# Reading a minibinder's interface with a winged helix-turn-helix regulator

A glycine in a short loop between two helices marks this binding site, offering bare backbone where other residues would present a side chain. It belongs to the target, a winged helix-turn-helix transcriptional regulator, which an 88-residue minibinder meets with two helices of its own.

Target sequence: MLPADPAPQALPSHAGAPASALAPASLPEAEPGAASASAGQLEQARSRSPLLVRPGFLIRRLHQIHTALFLEETQEFGITPVQYSLMTALARRGEMDQISIAREVGLERTTVAEVLTRLHARGLVTRRADPHDRRVRLVKLARAGRSLVKKMAPAVQRAHDRTLEPLPPAERDEVMLKLIRLVEANNDAGAVQFRL

Starting binder sequence: SRKAMREYAEEAQDMFRFFHNLLLAAREARRRPGNFSRRDRRRLFQAGENVYEEARAVADFLRKAYRYRPPGLARLNREHREFLRLFR

Predicted structure:
């Protein structure tokens, strides 16, 4: 569980929110657009809980929800989400060193090293020294690891689909595109580098 | 299955141990701040929170799906509270 905010608390994102001067549907000529209706919906959400208008809280909560759905759908395989991310990076890119794997999945290097050691102990990856630099360890999926990623793919897809299912189908792609835009635009703000 | 439960239980224990090691690093970063850049401290915080979140997700799943409570969960929770205090 991440802390909700570091101390001291950041200013609310609502600084400068309009006063209650806007009257829904009572304006004689032009109804407020979708932006006015959305502002009212956000204010109603805020009154239920101030956390519901904090992007950091929503992102953390949604990550928790997705992780639970992932584990539920893939429970027969005994693979955690981080393990799966590393294995799919190797499946897509082939053999890589640990620094490249860390960048491919956006995880800290020591975390990646720890997870790879466990995957190796389970026979899901193999490691060898780079013939051009013996200090570098190259990692690739073992045959069992490749088979497992392929076998898991339908269950993982079900978890992805369930995460978005409460939205109308037209909105699912829109949400994904907005999330991608935010990740790409803010990539350098992350503490750990993610390969775009 | 019982095999899958064992794998998750072993992963939980490994993540608890890894989190403990990250806590030790956080204690060292607090004691010797000149040895750690601000970027190093941010990376350490992110790694600790990532591991804690996954460890909790796996532990919660073990409880729900298998009625199994991994040993050391209470210690993990106490250590996480200290970890957060070290970055305040």
């Amino acid at each position: 569980m991440l802390p909700a905010d570091p101390a001291p608390q950041a200013l609310p994102s609502h600084a400068g929110a309009p006063a209650s001067a806007l009257a829904p549907a009572s304006l004689p000529e032009a109804e407020p657009g979708a932006a006015s209706a959305s502002a009212g919906q956000l204010e109603q959400a805020r009154s239920r809980s101030p956390l519901l208008v904090r992007p950091g809280f929503l992102i953390r909560r949604l990550h928790q929800i997705h992780t639970a759905l992932f584990l539920e759908e893939t429970q027969e395989f005994g693979i955690t989400p981080v393990q799966y991310s590393l294995m799919t990076a190797l499946a897509r890119r082939g053999e890589m060193d640990q620094i490249s794997i860390a960048r491919e999945v956006g995880l800290e290097r020591t975390t990646v090293a720890e997870v790879l050691t466990r995957l190796h102990a389970r026979g899901l990856v193999t490691r060898r020294a780079d013939p051009h630099d013996r200090r570098v360890r190259l990692v690739k999926l073992a045959r069992a690891g490749r088979s497992l990623v392929k076998k898991m793919a339908p269950a993982v897809q079900r978890a992805h689909d369930r995460t978005l299912e409460p939205l109308p189908p037209a909105e699912r792609d829109e949400v994904m595109l907005k999330l991608i835009r935010l990740v790409e635009a803010n990539n350098d703000a992350g503490a750990v580098q993610f390969r775009l | 299955s019982r095999k899958a439960m064992r794998e998750y239980a072993e992963e939980a224990q490994d993540m608890f141990r890894f989190f403990h090691n990250l806590l030790l690093a956080a204690r060292e970063a607090r004691r010797r701040p000149g040895n750690f850049s601000r970027r190093d401290r941010r990376r350490l915080f992110q790694a600790g929170e990532n591991v804690y979140e996954e460890a909790r997700a796996v532990a919660d799943f073990l409880r729900k799906a298998y009625r199994y409570r991994p040993p050391g969960l209470a210690r993990l929770n106490r250590e996480h509270r200290e970890f957060l205090r070290l970055f305040r």

That glycine is target G78. All structures here are computed rather than measured, as is every verdict on whether a mutation strengthens, weakens or maintains binding. Each candidate is made from, and compared with, the baseline, meaning the best design so far. Mutations are always in the binder.

## The central patch and its flanks

Q: Binder N21, on helix 1, has no stable target contact. E54, on helix 2, hydrogen-bonds to target T80 and the backbone of V82, and rests against V82. What do N21R and E54R do together?

A: Predicted binding is improved, and this candidate becomes the baseline. The pose shifts, R21 forms a salt bridge with target E114, and R54 still touches V82 but loses the hydrogen bonds. The new bridge may outweigh that loss, though the pair does not separate the two effects.

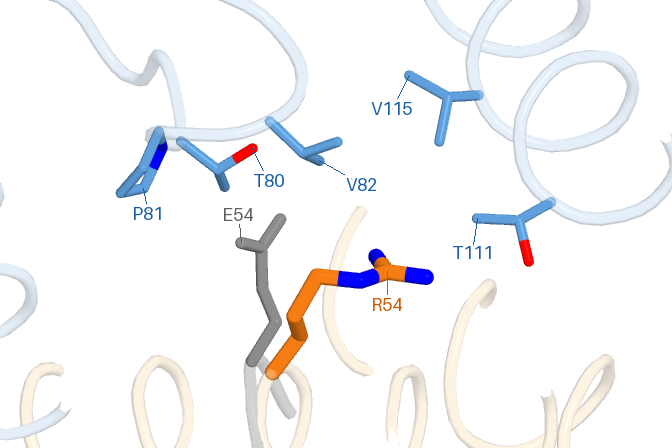
Binder mutation E54R, with the old side chain gray, the new one orange, and target residues including T80, P81 and V82 blue. In every panel, a dashed line is a polar contact in that particular model; the text follows the consensus of the predictions, so the two can differ.

Q: On helix 2, A57 grazes target T67 and L71, while A65 just reaches target Q75. How does a candidate with A57G and A65R fare?

A: Predicted binding is greatly reduced, and the baseline stays. The binder cannot be placed reliably, so contacts offer no explanation. Glycine may destabilize the helix, or arginine may crowd the interface.

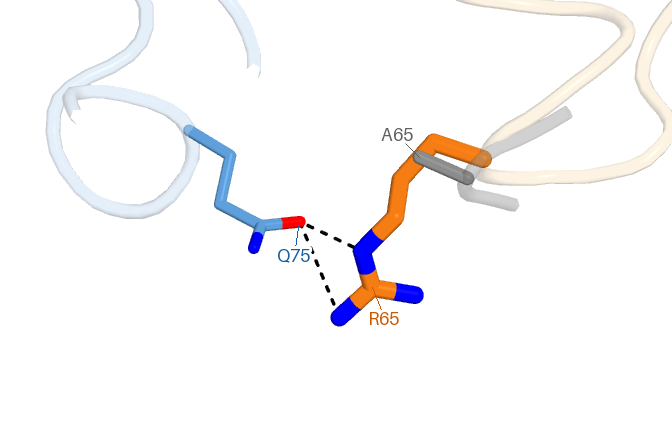
Binder mutation A65R beside target Q75.

Q: Binder E11, on helix 1, lies against target T80, hydrogen-bonds to Q83 and forms a salt bridge with R118. What follows from E11S?

A: Predicted binding is greatly improved, and S11 joins the baseline. Serine keeps the bond to Q83 and gives up the other contacts. A small polar side chain may fit here with less crowding, and without the cost of stripping water from a charge.

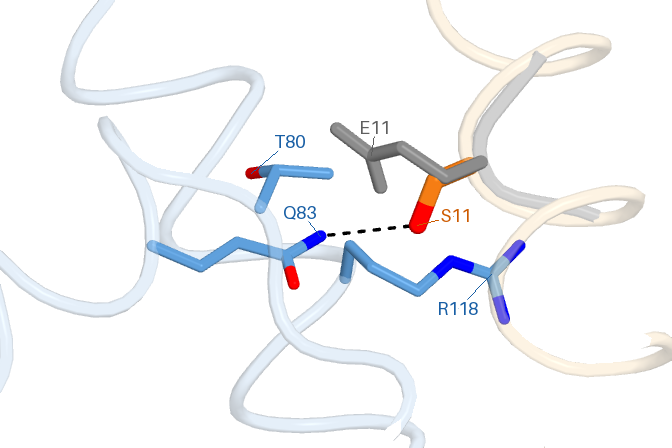
Binder mutation E11S with target T80, Q83 and R118.

Q: Binder R54 leans on target V82. What happens with the hydrophobic replacement R54L?

A: Predicted binding is essentially unchanged, so R54 stays. Leucine touches target P81 as well as V82, and binder R42 and R43 gain hydrogen bonds to the target backbone. These additional contacts bring no evident advantage.

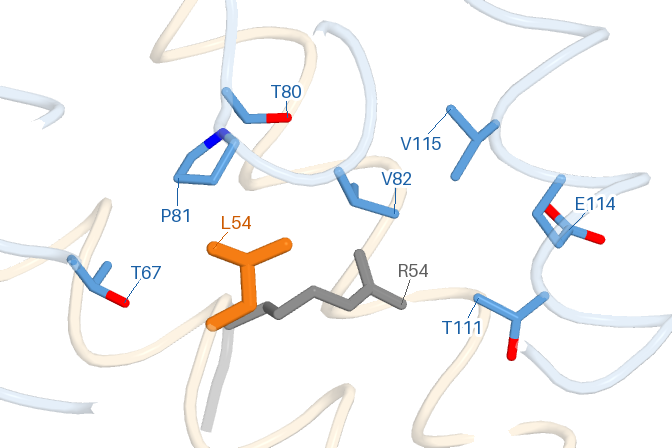
Binder mutation R54L among target residues including T80, P81 and V82.

Q: With R54 still against target V82, what is the effect of R54E, which restores the starting residue?

A: The result is improved predicted binding, and the baseline now carries S11, R21 and E54. In a shifted pose, glutamate regains its hydrogen bonds to target T80 and the V82 backbone, while binder E53 bonds to target Q64. The site probably favors a hydrogen-bond acceptor, which neither arginine nor leucine supplies. This also suggests that N21R drove the earlier paired gain.

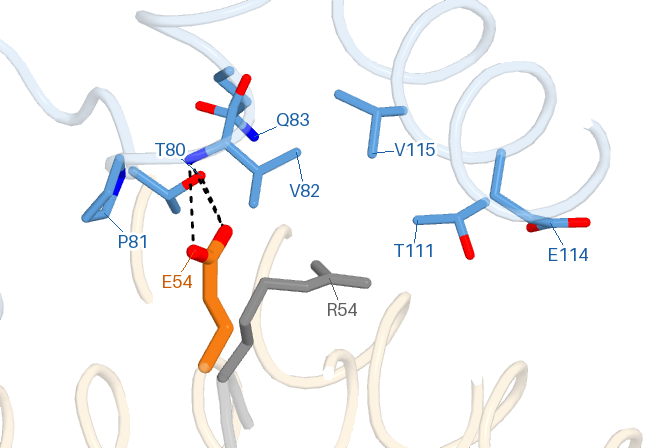
Binder mutation R54E near target T80, P81, V82 and Q83.

## Around the glycine loop and the target's tail

Q: Binder Y8, on helix 1, nestles against target L71, Q75, G78 and I79, and hydrogen-bonds to the backbone of T74 and G78. What does Y8I do?

A: It reduces predicted binding, and Y8 is kept. Of those partners, isoleucine retains only G78. Its short, branched side chain probably cannot span the surface that tyrosine covers.

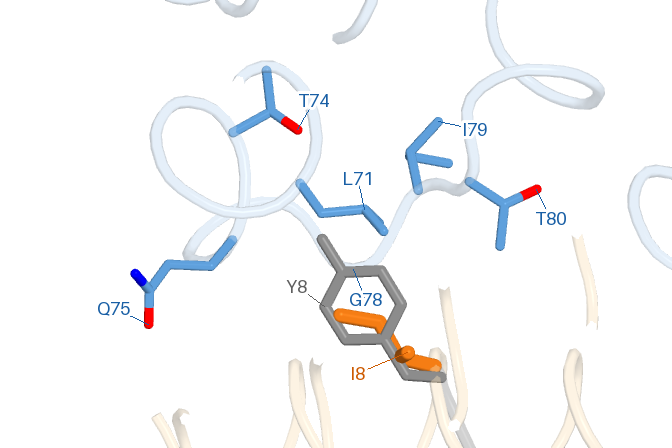
Binder mutation Y8I with target L71, T74, Q75, G78, I79 and T80.

Q: Binder R43, on helix 2, only brushes target E108, A191 and V192. How does R43S compare?

A: Predicted binding is about the same, and the mutation is not carried forward. The pose shifts and serine meets F194 in the target's tail. Exchanging these peripheral contacts seems to matter little.

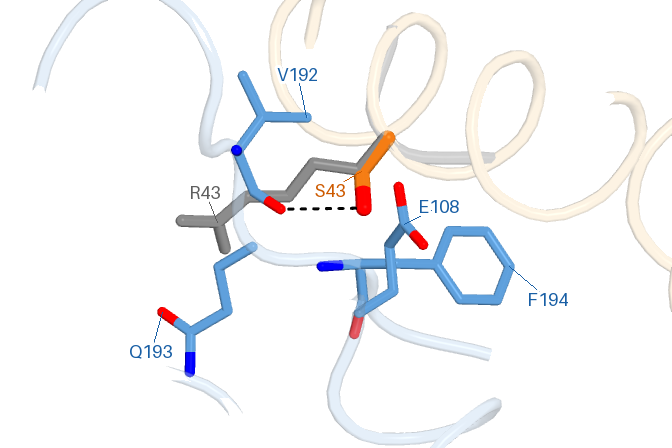
Binder mutation R43S, with the old binder laid onto the new pose, near target E108, V192, Q193 and F194.

Q: Binder Y8 covers the glycine loop and bonds to the target backbone, while V51, on helix 2, lightly touches target T111. What comes of Y8M with V51N?

A: The pair leaves predicted binding about unchanged, and the baseline holds. Methionine reaches target L71, G78 and I79 without tyrosine's hydrogen bonds, and N51 has no lasting contact. Set beside isoleucine, this suggests that hydrophobic reach matters more at position 8 than those bonds, although V51N clouds the comparison.

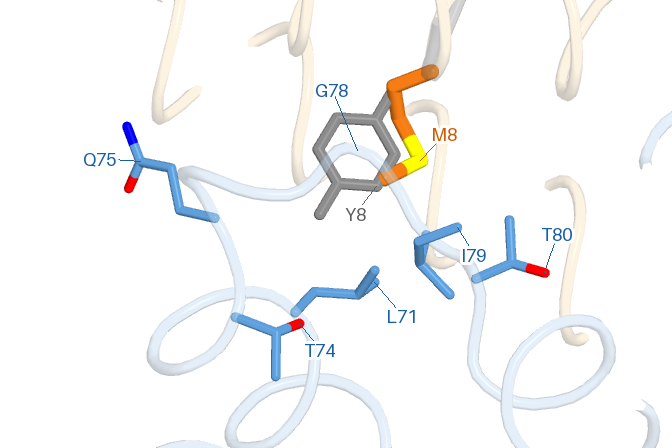
Binder mutation Y8M among target residues including L71, G78 and I79.

## The aromatic residues on either side

Q: Binder F61, on helix 2, sits against target L71 and Q75. What does F61M change?

A: Predicted binding is effectively unchanged, so F61 remains. Methionine touches the same residues, which suggests that a sizeable hydrophobic side chain can serve here without a ring.

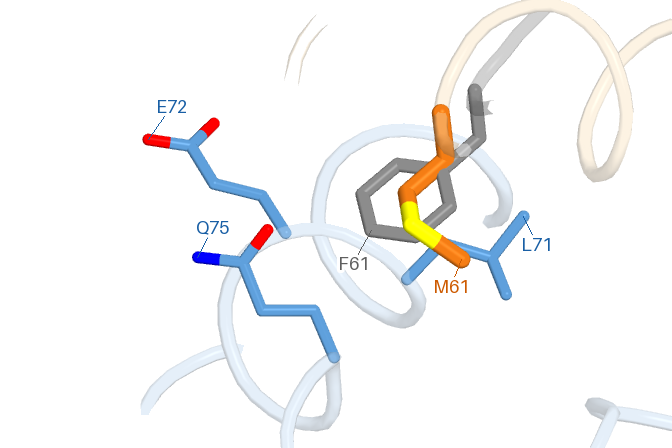
Binder mutation F61M beside target L71, E72 and Q75.

Q: Binder F18, on helix 1, lies across target T110, T111 and E114. How does F18H fare on this polar surface?

A: Predicted binding holds level, and the baseline keeps F18. Histidine covers the same residues and adds a hydrogen bond to T111. Its flat ring plausibly stands in for phenylalanine, while the new bond may only replace one made with water.

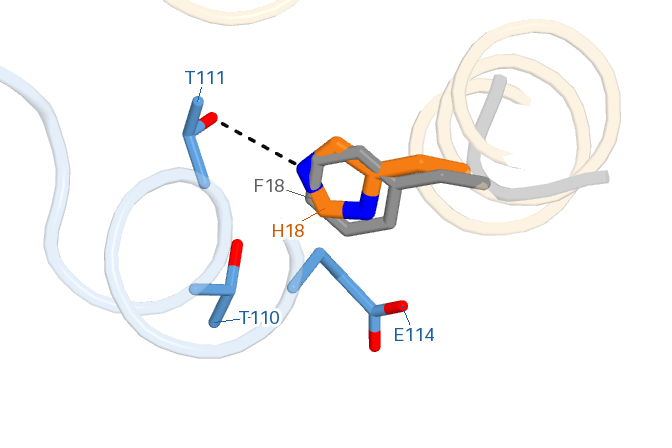
Binder mutation F18H with target T110, T111 and E114.

Q: Binder F18 covers that same patch, and E54 bonds to target T80 and the V82 backbone. What happens when F18R and E54L are combined?

A: Predicted binding is reduced, and neither is kept. Arginine maintains contact with the patch, adding salt bridges to target E108 and E114 and hydrogen bonds to T110 and T111. Leucine touches P81 and V82 but lacks glutamate's bonds. The earlier results at position 54 make E54L a likely contributor, leaving the effect of F18R uncertain.

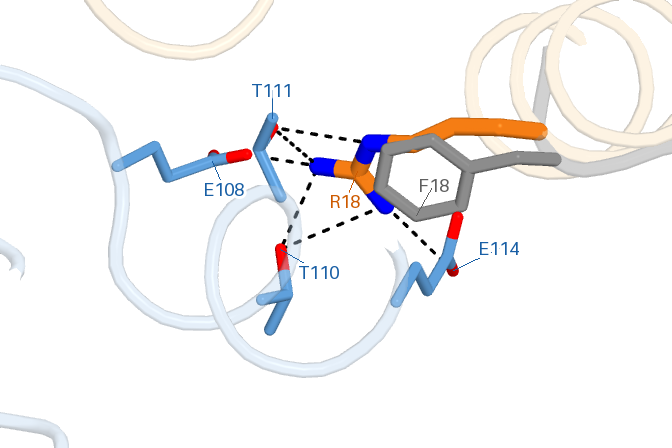
Binder mutation F18R with target E108, T110, T111 and E114.

Q: What if F18Q alone replaces the binder ring lying over target T110, T111 and E114?

A: This candidate has reduced predicted binding, so F18 stays. Glutamine hydrogen-bonds to both threonines but lies snugly only against E114. The new bonds apparently fail to repay the lost coverage of a ring.

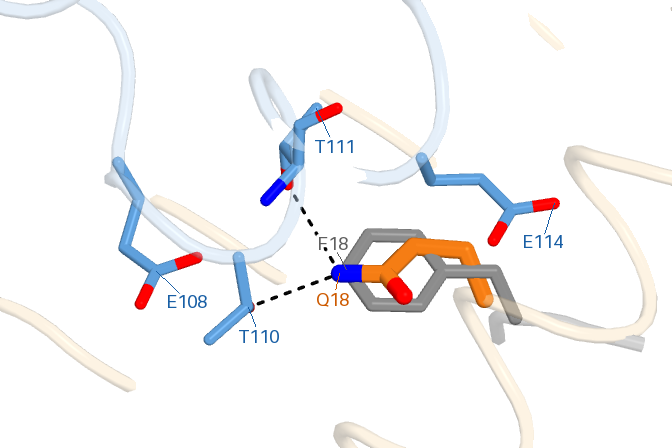
Binder mutation F18Q near target E108, T110, T111 and E114.

Q: Binder Y66, on helix 2, makes glancing contact with target Q75. What does removing its hydroxyl through Y66F do?

A: Predicted binding is much the same, and Y66 is retained. Phenylalanine has no persistent target contact, so the hydroxyl probably contributes little.

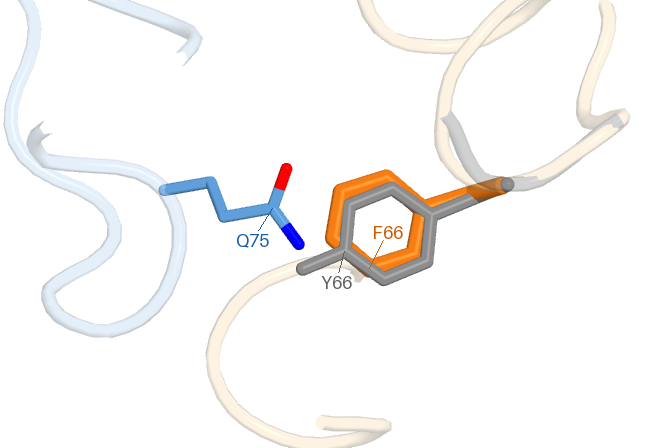
Binder mutation Y66F beside target Q75.

Q: Binder F18 rests on target T110, T111 and E114, while N50, on helix 2, skims target L107 and E108. What do F18Y and N50I yield?

A: Together they leave predicted binding roughly unchanged, and the baseline stands. Tyrosine preserves the ring contacts and hydrogen-bonds to both threonines, while isoleucine settles against L107. The result fits a tolerance for rings at position 18, though opposing effects could be cancelling.

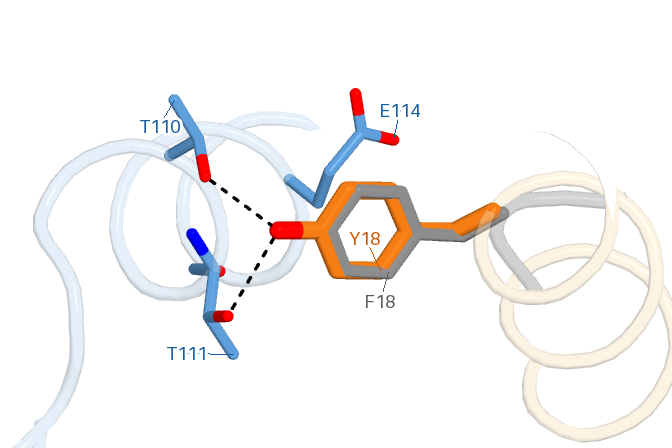
Binder mutation F18Y with target T110, T111 and E114.

Q: Binder F18 meets the threonine patch, and F61 meets target L71 and Q75. What happens with both F18H and F61L?

A: Predicted binding is again about unchanged, and neither is adopted. Histidine keeps the patch contacts and bonds to T111, and leucine still reaches L71 and Q75. Each appears to cover enough of the original surface.

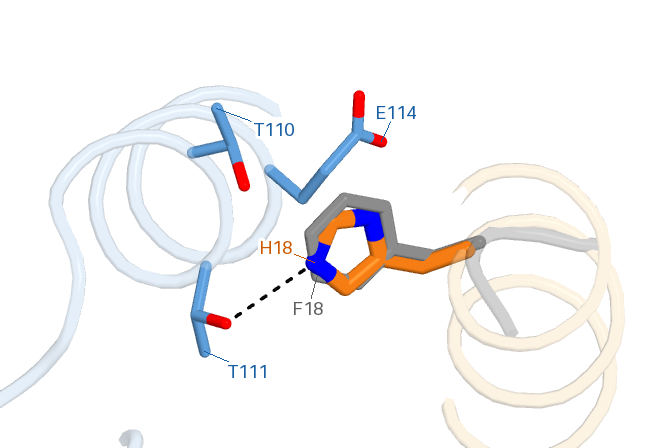
Binder mutation F18H from this pair, beside target T110, T111 and E114.

## The whole interface

The best design overall carries E11S and N21R, with glutamate at position 54 as in the start. Its predicted binding is greatly improved over the starting design, and its interface is modelled with confidence.

Final binder sequence: SRKAMREYAESAQDMFRFFHRLLLAAREARRRPGNFSRRDRRRLFQAGENVYEEARAVADFLRKAYRYRPPGLARLNREHREFLRLFR

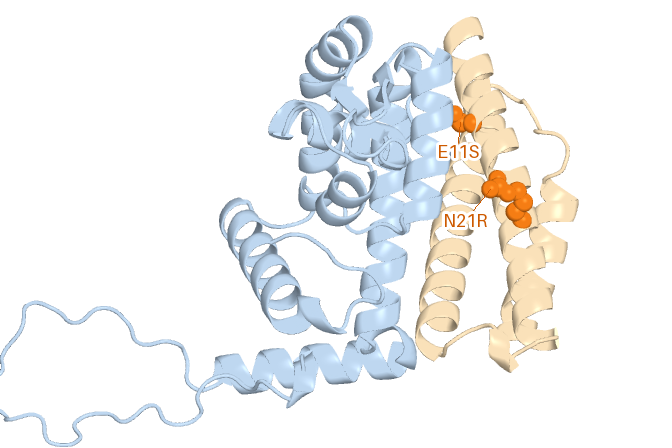
The final complex, with the target pale blue, the binder pale orange and the side chains that differ from the start as orange spheres.

On binder helix 1, the predictions favor a side chain at position 8 long enough to reach target L71 and I79, such as tyrosine or probably methionine. They favor a small polar serine at 11, facing target Q83, and a flat ring at 18, over target T110 and T111. Arginine at 21, opposite target E114, probably helps, though it is never tested alone.

On helix 2, they favor glutamate at 54 to accept hydrogen bonds from target T80 and the V82 backbone. Position 61 accommodates several hydrophobic side chains against target L71 and Q75, while 43 and 66 appear to matter little.

The predictions argue against isoleucine at 8, glutamate at 11, glutamine at 18, arginine or leucine at 54, and the combination of A57G with A65R. For this target, they favor a side chain that fits its patch over one that simply adds polar contacts.